# Mutating an antibody Fv against an ACSF2-like protein

The binder covered a surface formed by a helix, neighbouring strands and several loops, where basic side chains lay among aromatic ones. The target was the mitochondrial-like medium-chain acyl-CoA ligase ACSF2 of Amphiura filiformis, possibly a single domain of it. All structures and binding outcomes were computed, and none was measured.

Target sequence: MMDQAGFLTIKGRKKANILKEGVNLIPAELESVLYKHSKVHAAMVVGLPDERVGEEICACIRVDKTASPTEDEIREFCRGKVHTLLIPKYILFLDEFPTTTTGKFSLMEVTRIAKEKFNVE

Starting Fv: VH: EVQLVQSGAEVKKPGESLKISCKGSGYTFTNYFISWVRQMPGKGLEWMGFIDPFDSKTNYAPSFQGQVTISADKSISTAYLQWSSLKASDTAMYYCARRKDPAYDTVLDSWGQGTLVTVSS VL: DIQMTQSPSSLSASVGDRVTITCRASQSIDDDLAWYQQKPGKAPKLLIYAADSLESGVPSRFSGSGSGTDFTLTISSLQPEDFATYYCQQDGEGSLTFGQGTKVEIK

Backbone model:
Amino acid sequence: MMDQAGFLTIKGRKKANILKEGVNLIPAELESVLYKHSKVHAAMVVGLPDERVGEEICACIRVDKTASPTEDEIREFCRGKVHTLLIPKYILFLDEFPTTTTGKFSLMEVTRIAKEKFNVE
Amino acid sequence: EVQLVQSGAEVKKPGESLKISCKGSGYTFTNYFISWVRQMPGKGLEWMGFIDPFDSKTNYAPSFQGQVTISADKSISTAYLQWSSLKASDTAMYYCARRKDPAYDTVLDSWGQGTLVTVSS
Amino acid sequence: DIQMTQSPSSLSASVGDRVTITCRASQSIDDDLAWYQQKPGKAPKLLIYAADSLESGVPSRFSGSGSGTDFTLTISSLQPEDFATYYCQQDGEGSLTFGQGTKVEIK
């Protein structure tokens, strides 16, 4: 059995899965692949509302502004390494992520920035 | 393998300066914060502060603000802890540690072996 | 700053015993709580993060529970290599704060 099918918890983050085309997708699977890219300095994968598929994949990536990758470089790097539905439709490059008071990157604020950038909701 | 290797033990007199080091290997150094943790003889663990090696931004615990300097040289994957004028009360074991996740939490999953600093007349 | 209070400060137990250590935060930290093990002369080792998530390579006899202000580390069947000092650590507010430690000794 896919034991406990549909029960997936991202350890240490308590972040919900992204529901795309009826499939529960795990952001951490894409994040772990992204961290292997030499130009990726941090990554947060968020879901953005989408009328057709429910949620779309947005990869929010910390980059050095003088050596930023292209979106195509990131998508090509991910192909064959994650579920096809996890290939990000949206890519947001930032040189600074908003942080909480403890220095954690703020998922809520990163999601807000992504929604504004891509005019979603 | 992720490794943090610290500089060797130090024996100093009050008033002397000191800079101890922590070299990271087996991972992308600039992607992970480095914390420093003090342990006085026979006592518990005290978090001193962290540095983001990507941009050298620091954050200090209130009791250590102005008492020490945390820095990094990302070109050699090394973080530092520095005193301008040591006191006998600075006698302790000093650990560096890497935060587990660059985006989501500040839990320390990899630790250096420690540097014993002894300050005595 | 959030204060972390561990209890007991020390305990004696026999191999095979079930051991429970508690940690209380001075205000809610949700599940932003980690547990570390430290043996004499060694660096601390991460056991549990996010209150109940087991770090890779840590034996399953270790478990964590709790949320908010009250947290528990449990060793279901104490082994000889488990005699050590255990620390909780919050990472939810301001600066990181450790509890004062719990020393687990062989009876």

Numbering is sequential along each chain. Binder residues are marked VH or VL, and unmarked residues belong to the target. Each step was compared with the parent sequence, the best design up to that point.

In the starting model, VH D52 and VH D55 paired with R62, while VL D32 and VL D91 paired with K104. CDR-H3 lay against E31, Y35, M44 and F105.

## Step 1. VH R99→E

Under the VH R99→E mutation, interaction with the target was predicted to be favoured. At the base of CDR-H3, arginine had hydrogen-bonded to the G103 backbone, whereas glutamate formed a salt bridge with K104. Replacing a positive charge near this lysine with a negative one probably helped. The pose shifted, bringing VH F33 and VH F50 against K104 and separating VH D55 from R62. The mutation was kept.

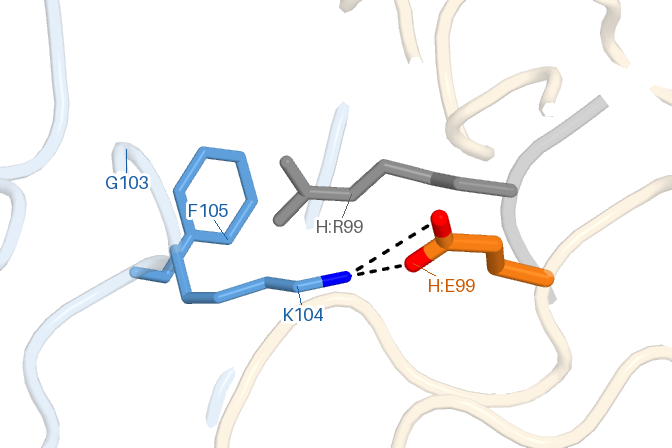
VH R99→E beside G103, K104 and F105, with the old side chain gray, the new one orange and target residues blue. Only one of the repeated predictions is pictured each time, with dashes for its possible hydrogen bonds; some don't hold up in repeat predictions, and the text doesn't count them.

## Step 2. VH F33→D and VH D105→E

In comparison to the parent sequence, the binder carrying VH F33→D and VH D105→E showed a large loss of predicted affinity. The CDR-H1 phenylalanine had rested against K104 and F105, and aspartate offered only a salt bridge to K104. VH 105 remained peripheral. Lost aromatic packing was the likelier cause, although the mutations were not separated. Both were discarded.

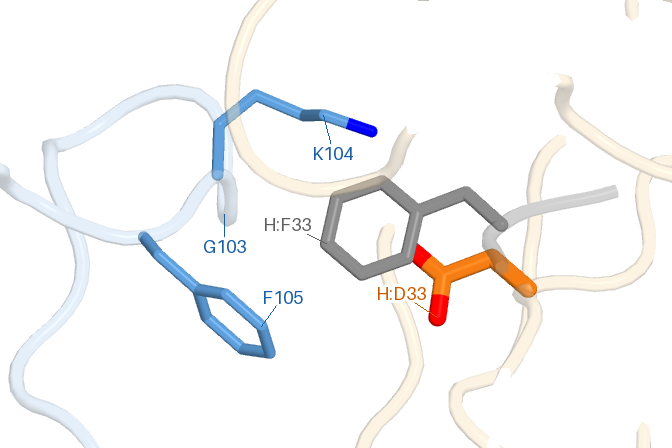
VH F33→D with G103, K104 and F105.

## Step 3. VH F50→Y and VH D55→G

Predicted binding with VH F50→Y and VH D55→G held roughly steady. In CDR-H2, tyrosine added hydrogen bonds to T99 and the T100 backbone, while glycine gave up a marginal contact with R62. The pose moved and the VH E99 salt bridge to K104 disappeared, so gains and losses may have cancelled. Neither mutation was kept.

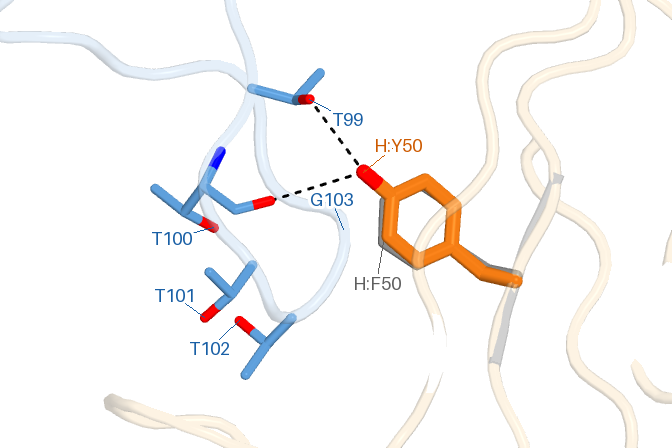
VH F50→Y beside the target stretch from T99 to G103, with the old binder laid onto the new pose.

## Step 4. VH D105→M and VL S53→Q

Carrying VH D105→M and VL S53→Q, the binder was essentially unchanged in modelled binding. The CDR-H3 aspartate had only grazed R13 and K14, and methionine found no stable partner. In CDR-L2, glutamine just reached K14, where serine had made no lasting contact. Both positions appeared peripheral, and the parent sequence stood.

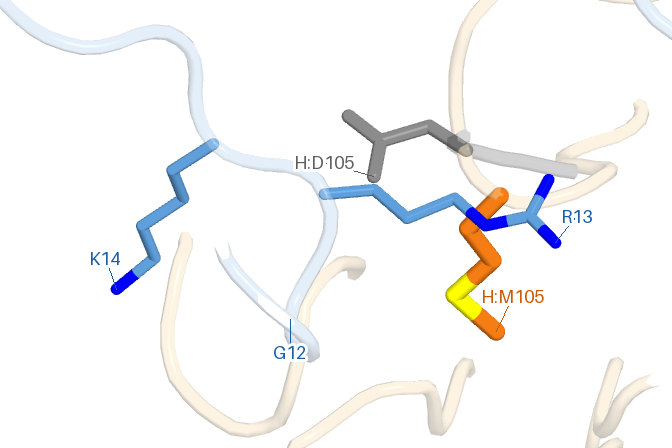
VH D105→M near G12, R13 and K14.

## Step 5. VL D52→E and VL G94→P

As a result of VL D52→E and VL G94→P, predicted affinity was neither gained nor lost. Neither acid at VL 52 in CDR-L2 engaged the target. In CDR-L3, glycine had skimmed T102 and K104, and proline skimmed only T102. Although the pose shifted, neither mutated residue gained a firm contact, and both mutations were dropped.

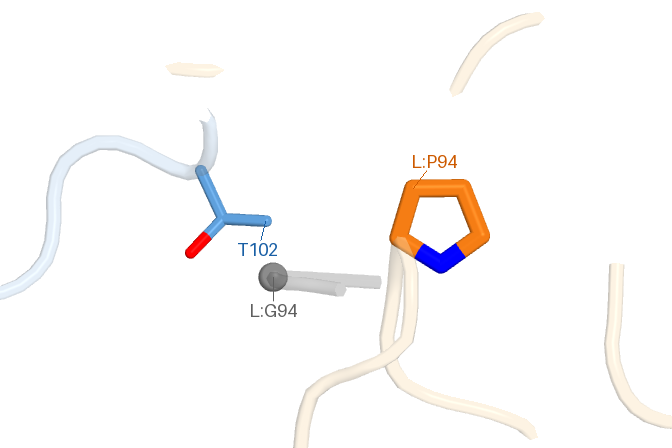
VL G94→P near T102, with the old binder superposed on the new pose.

## Step 6. VH F54→Y and VH A103→G

The variant with VH F54→Y and VH A103→G was predicted to bind more tightly than the parent sequence. Tyrosine preserved the CDR-H2 packing against H41 and R62, while glycine reduced the CDR-H3 contact with F105 to a light touch. VH D55 regained its salt bridge with R62, and VH N31 hydrogen-bonded to the Y35 backbone. The loops may have seated better, but neither mutation could be credited alone. Both were carried forward.

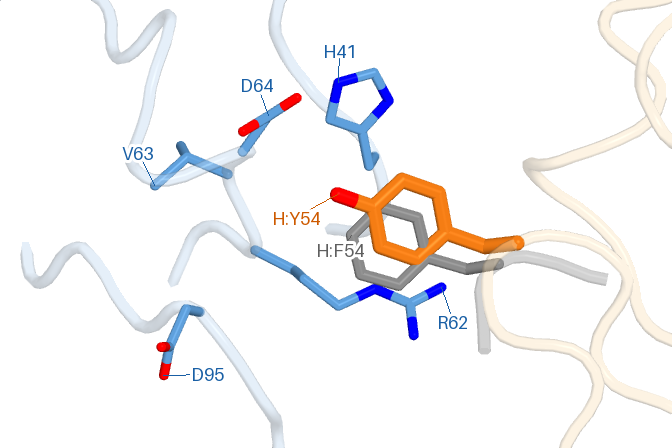
VH F54→Y with H41, R62, V63, D64 and D95.

## Step 7. VL D30→E

Under VL D30→E, the modelled interaction was largely unaffected. The CDR-L1 aspartate had barely reached K11, and the longer glutamate made no persistent contact. A few CDR-H3 contacts appeared without a clear benefit, and the mutation was not retained.

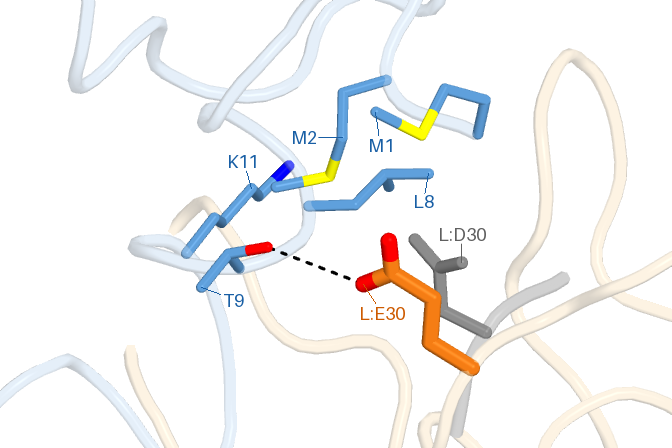
VL D30→E near M1, M2, L8, T9 and K11.

## Step 8. VL A50→L and VL G94→Q

Compared with the parent sequence, the binder carrying VL A50→L and VL G94→Q showed little change in predicted affinity. Leucine in CDR-L2 brushed K14, which alanine had not, and glutamine in CDR-L3 grazed T102 as glycine had. The larger side chains apparently buried little extra surface, and both were set aside.

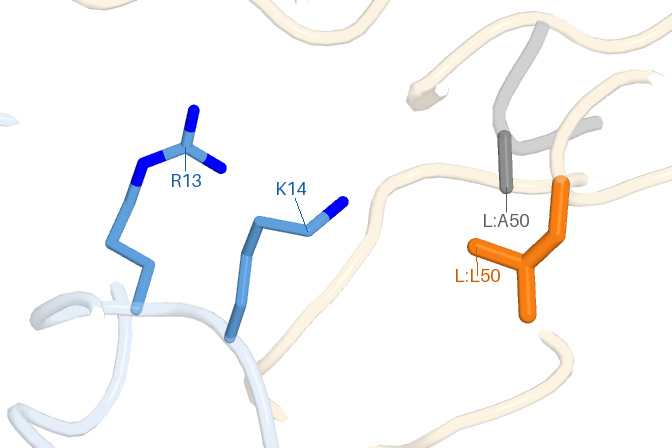
VL A50→L near R13 and K14.

## Step 9. VH P102→T

Computed binding with VH P102→T worsened sharply. Proline had touched Y35 and F105 only lightly, threonine made no steady contact, and the pose shifted. Such faint contacts did not explain the size of the loss. Proline restricts the backbone and may have held CDR-H3 in a shape suited to the target. It stayed in the parent sequence.

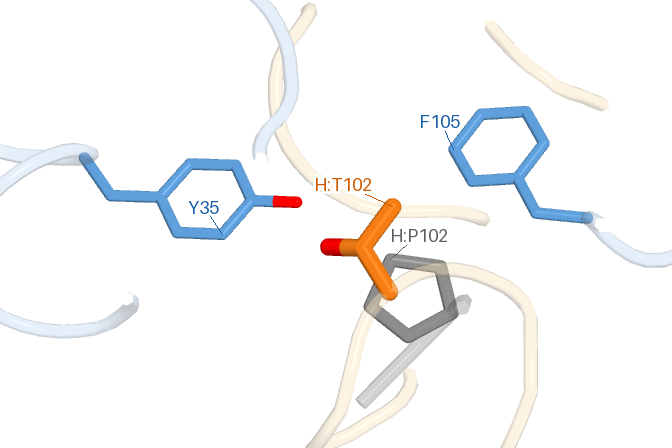
VH P102→T with Y35 and F105.

## Step 10. VL D31→E

Carrying VL D31→E, the binder was about equal to the parent sequence in predicted binding. Aspartate at this CDR-L1 position lay at the edge of contact with R13. Glutamate kept the charge but found no partner, and VH F33 no longer packed against K104. The mutation was dropped.

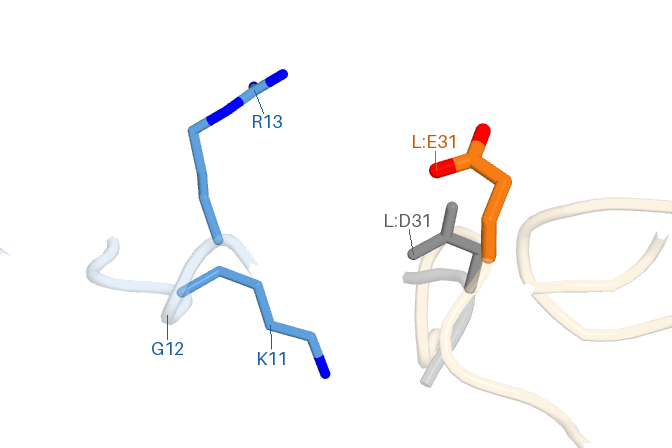
VL D31→E near K11, G12 and R13.

## Step 11. VL D31→K

As a result of VL D31→K, expected affinity neither rose nor fell appreciably. Lysine lost the faint contact with R13, while VH Y104 gained contacts with K15. Tolerance of a charge reversal beside this basic stretch suggested that VL 31 contributed little electrostatically. The parent sequence was retained.

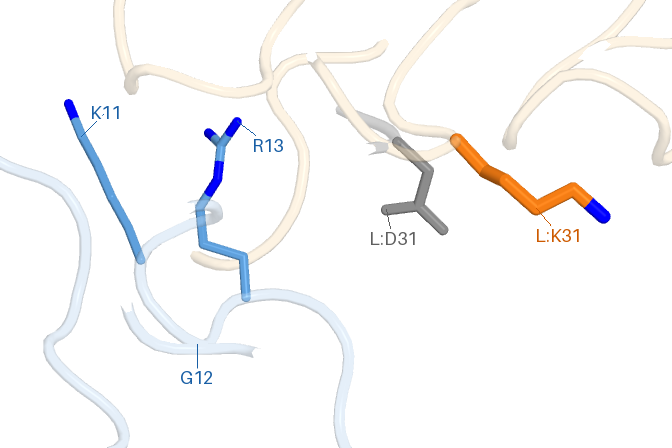
VL D31→K near K11, G12 and R13.

## Step 12. VH D52→F

With VH D52→F, binding was predicted to be far looser than in the parent sequence. The CDR-H2 aspartate had formed a salt bridge with R62, whereas phenylalanine packed against F105. The new aromatic contact apparently could not compensate for depriving the arginine of a charged partner. The mutation was rejected.

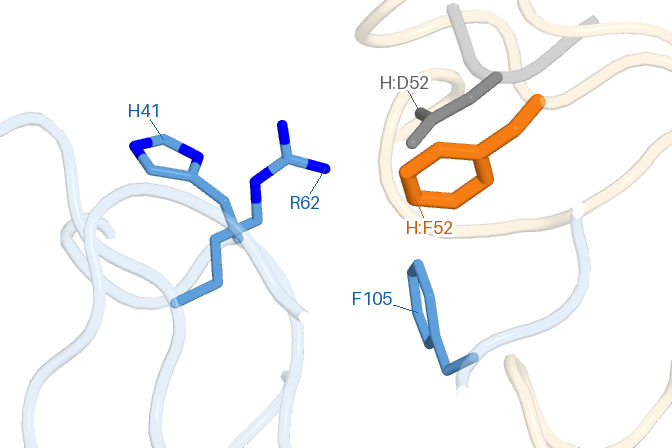
VH D52→F with H41, R62 and F105.

## Step 13. VH D105→N and VL D31→Y

Under VH D105→N and VL D31→Y, the computed interaction remained much the same. Asparagine grazed R13 as aspartate had. Tyrosine exchanged a faint R13 contact for packing against K11, which was perhaps too exposed to matter. Neither mutation was carried forward.

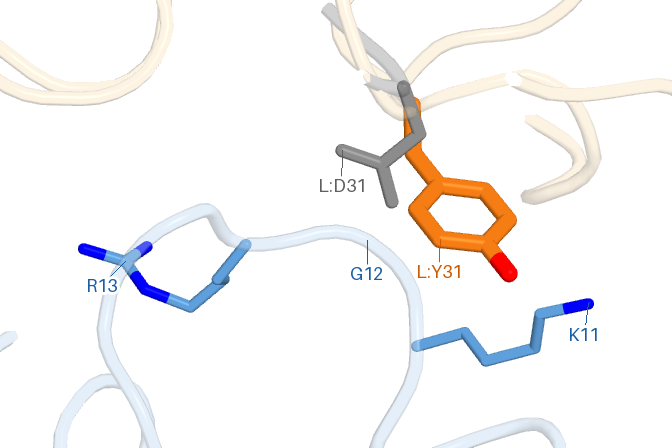
VL D31→Y near K11, G12 and R13.

## Step 14. VL L96→A

In comparison to the parent sequence, the binder carrying VL L96→A showed a gain in predicted affinity. Neither residue at this CDR-L3 position made steady contact with the target, so the effect was presumably indirect. The smaller side chain may have let the adjacent CDR-H3 settle. VH P102 now packed against Y35, VH G103 formed a backbone hydrogen bond with F105, and VH T106 traded packing against K104 for a hydrogen bond. The mutation was kept.

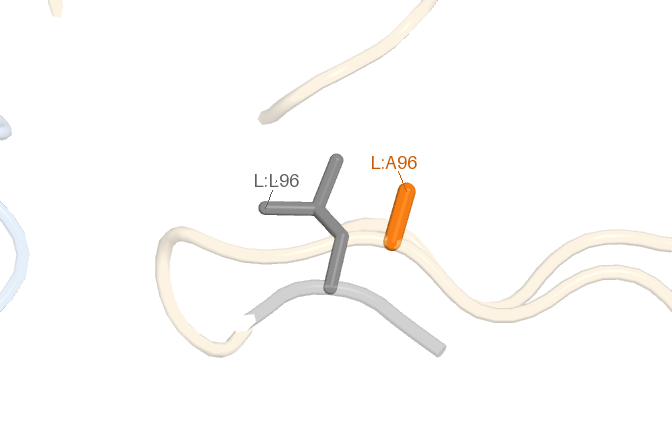
VL L96→A, with no target residue close enough to be drawn.

## Step 15. VH N31→M and VH D101→W

Predicted binding with VH N31→M and VH D101→W improved. In CDR-H1, asparagine had touched Y35 and hydrogen-bonded to its backbone, whereas methionine spread across Y35, V40, H41 and A42. In CDR-H3, tryptophan replaced an unengaged aspartate and packed against R13 and Y35. The pose shifted, adding hydrogen bonds from VH T30 to H41 and from VH Y54 to the V63 backbone, but breaking the VH K57 salt bridge with E96. Greater nonpolar burial around Y35 plausibly helped, although the individual contributions were unresolved. Both mutations were kept.

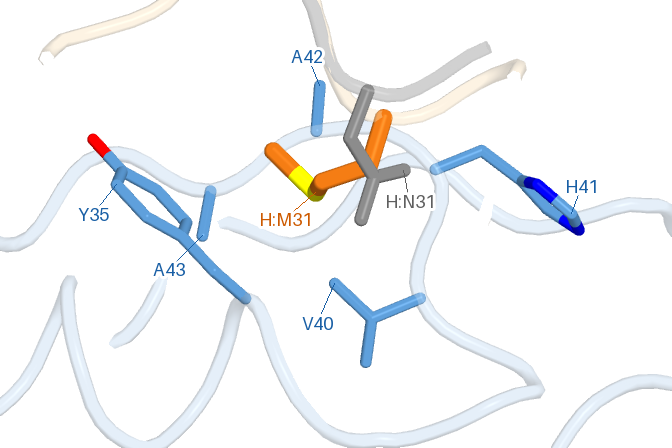
VH N31→M with Y35, V40, H41, A42 and A43.

## What the predictions favour at this site

The best design came from step 15 and combined VH N31→M, VH F54→Y, VH R99→E, VH D101→W, VH A103→G and VL L96→A. Its interface was modelled with confidence, and its predicted binding was far better than that of the starting Fv.

Final Fv: VH: EVQLVQSGAEVKKPGESLKISCKGSGYTFTMYFISWVRQMPGKGLEWMGFIDPYDSKTNYAPSFQGQVTISADKSISTAYLQWSSLKASDTAMYYCAREKWPGYDTVLDSWGQGTLVTVSS VL: DIQMTQSPSSLSASVGDRVTITCRASQSIDDDLAWYQQKPGKAPKLLIYAADSLESGVPSRFSGSGSGTDFTLTISSLQPEDFATYYCQQDGEGSATFGQGTKVEIK

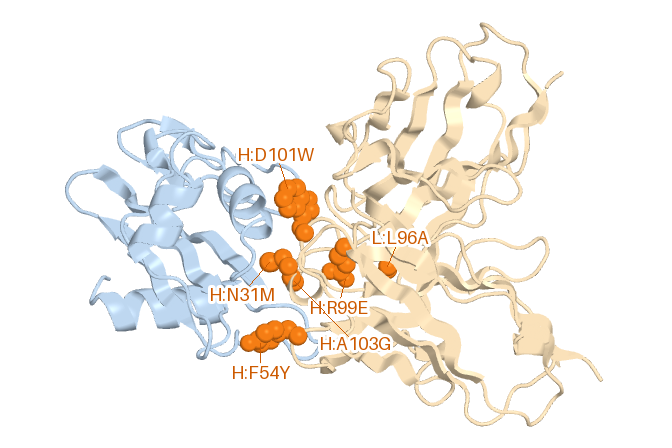
The final complex, with the target pale blue, the binder pale orange and side chains that differ from the start as orange spheres.

VH carried most of the interface. The predictions favoured acidic partners for two basic residues, with VH E99 facing K104 and VH D52 facing R62, supported by VH D55. Aromatic rings flanked these pairs: VH F33 and VH F50 at the K104 loop, and VH Y54 at H41 and R62. The region around Y35 appeared to suit large nonpolar side chains, with VH M31 and VH W101 favoured as a pair.

In CDR-H3, the models favoured proline at VH 102, followed in the best design by VH G103 against the F105 backbone and VH Y104 against R13, E31 and M44. Alanine was preferred to leucine at VL 96, despite making no steady target contact.

The predictions argued against replacing VH D52 with a hydrophobic ring, removing VH P102 or, less certainly, exchanging VH F33 for an acid. The mutations tried at VH 105 and at VL 30, 31, 50, 52, 53 and 94 brought no predicted gain.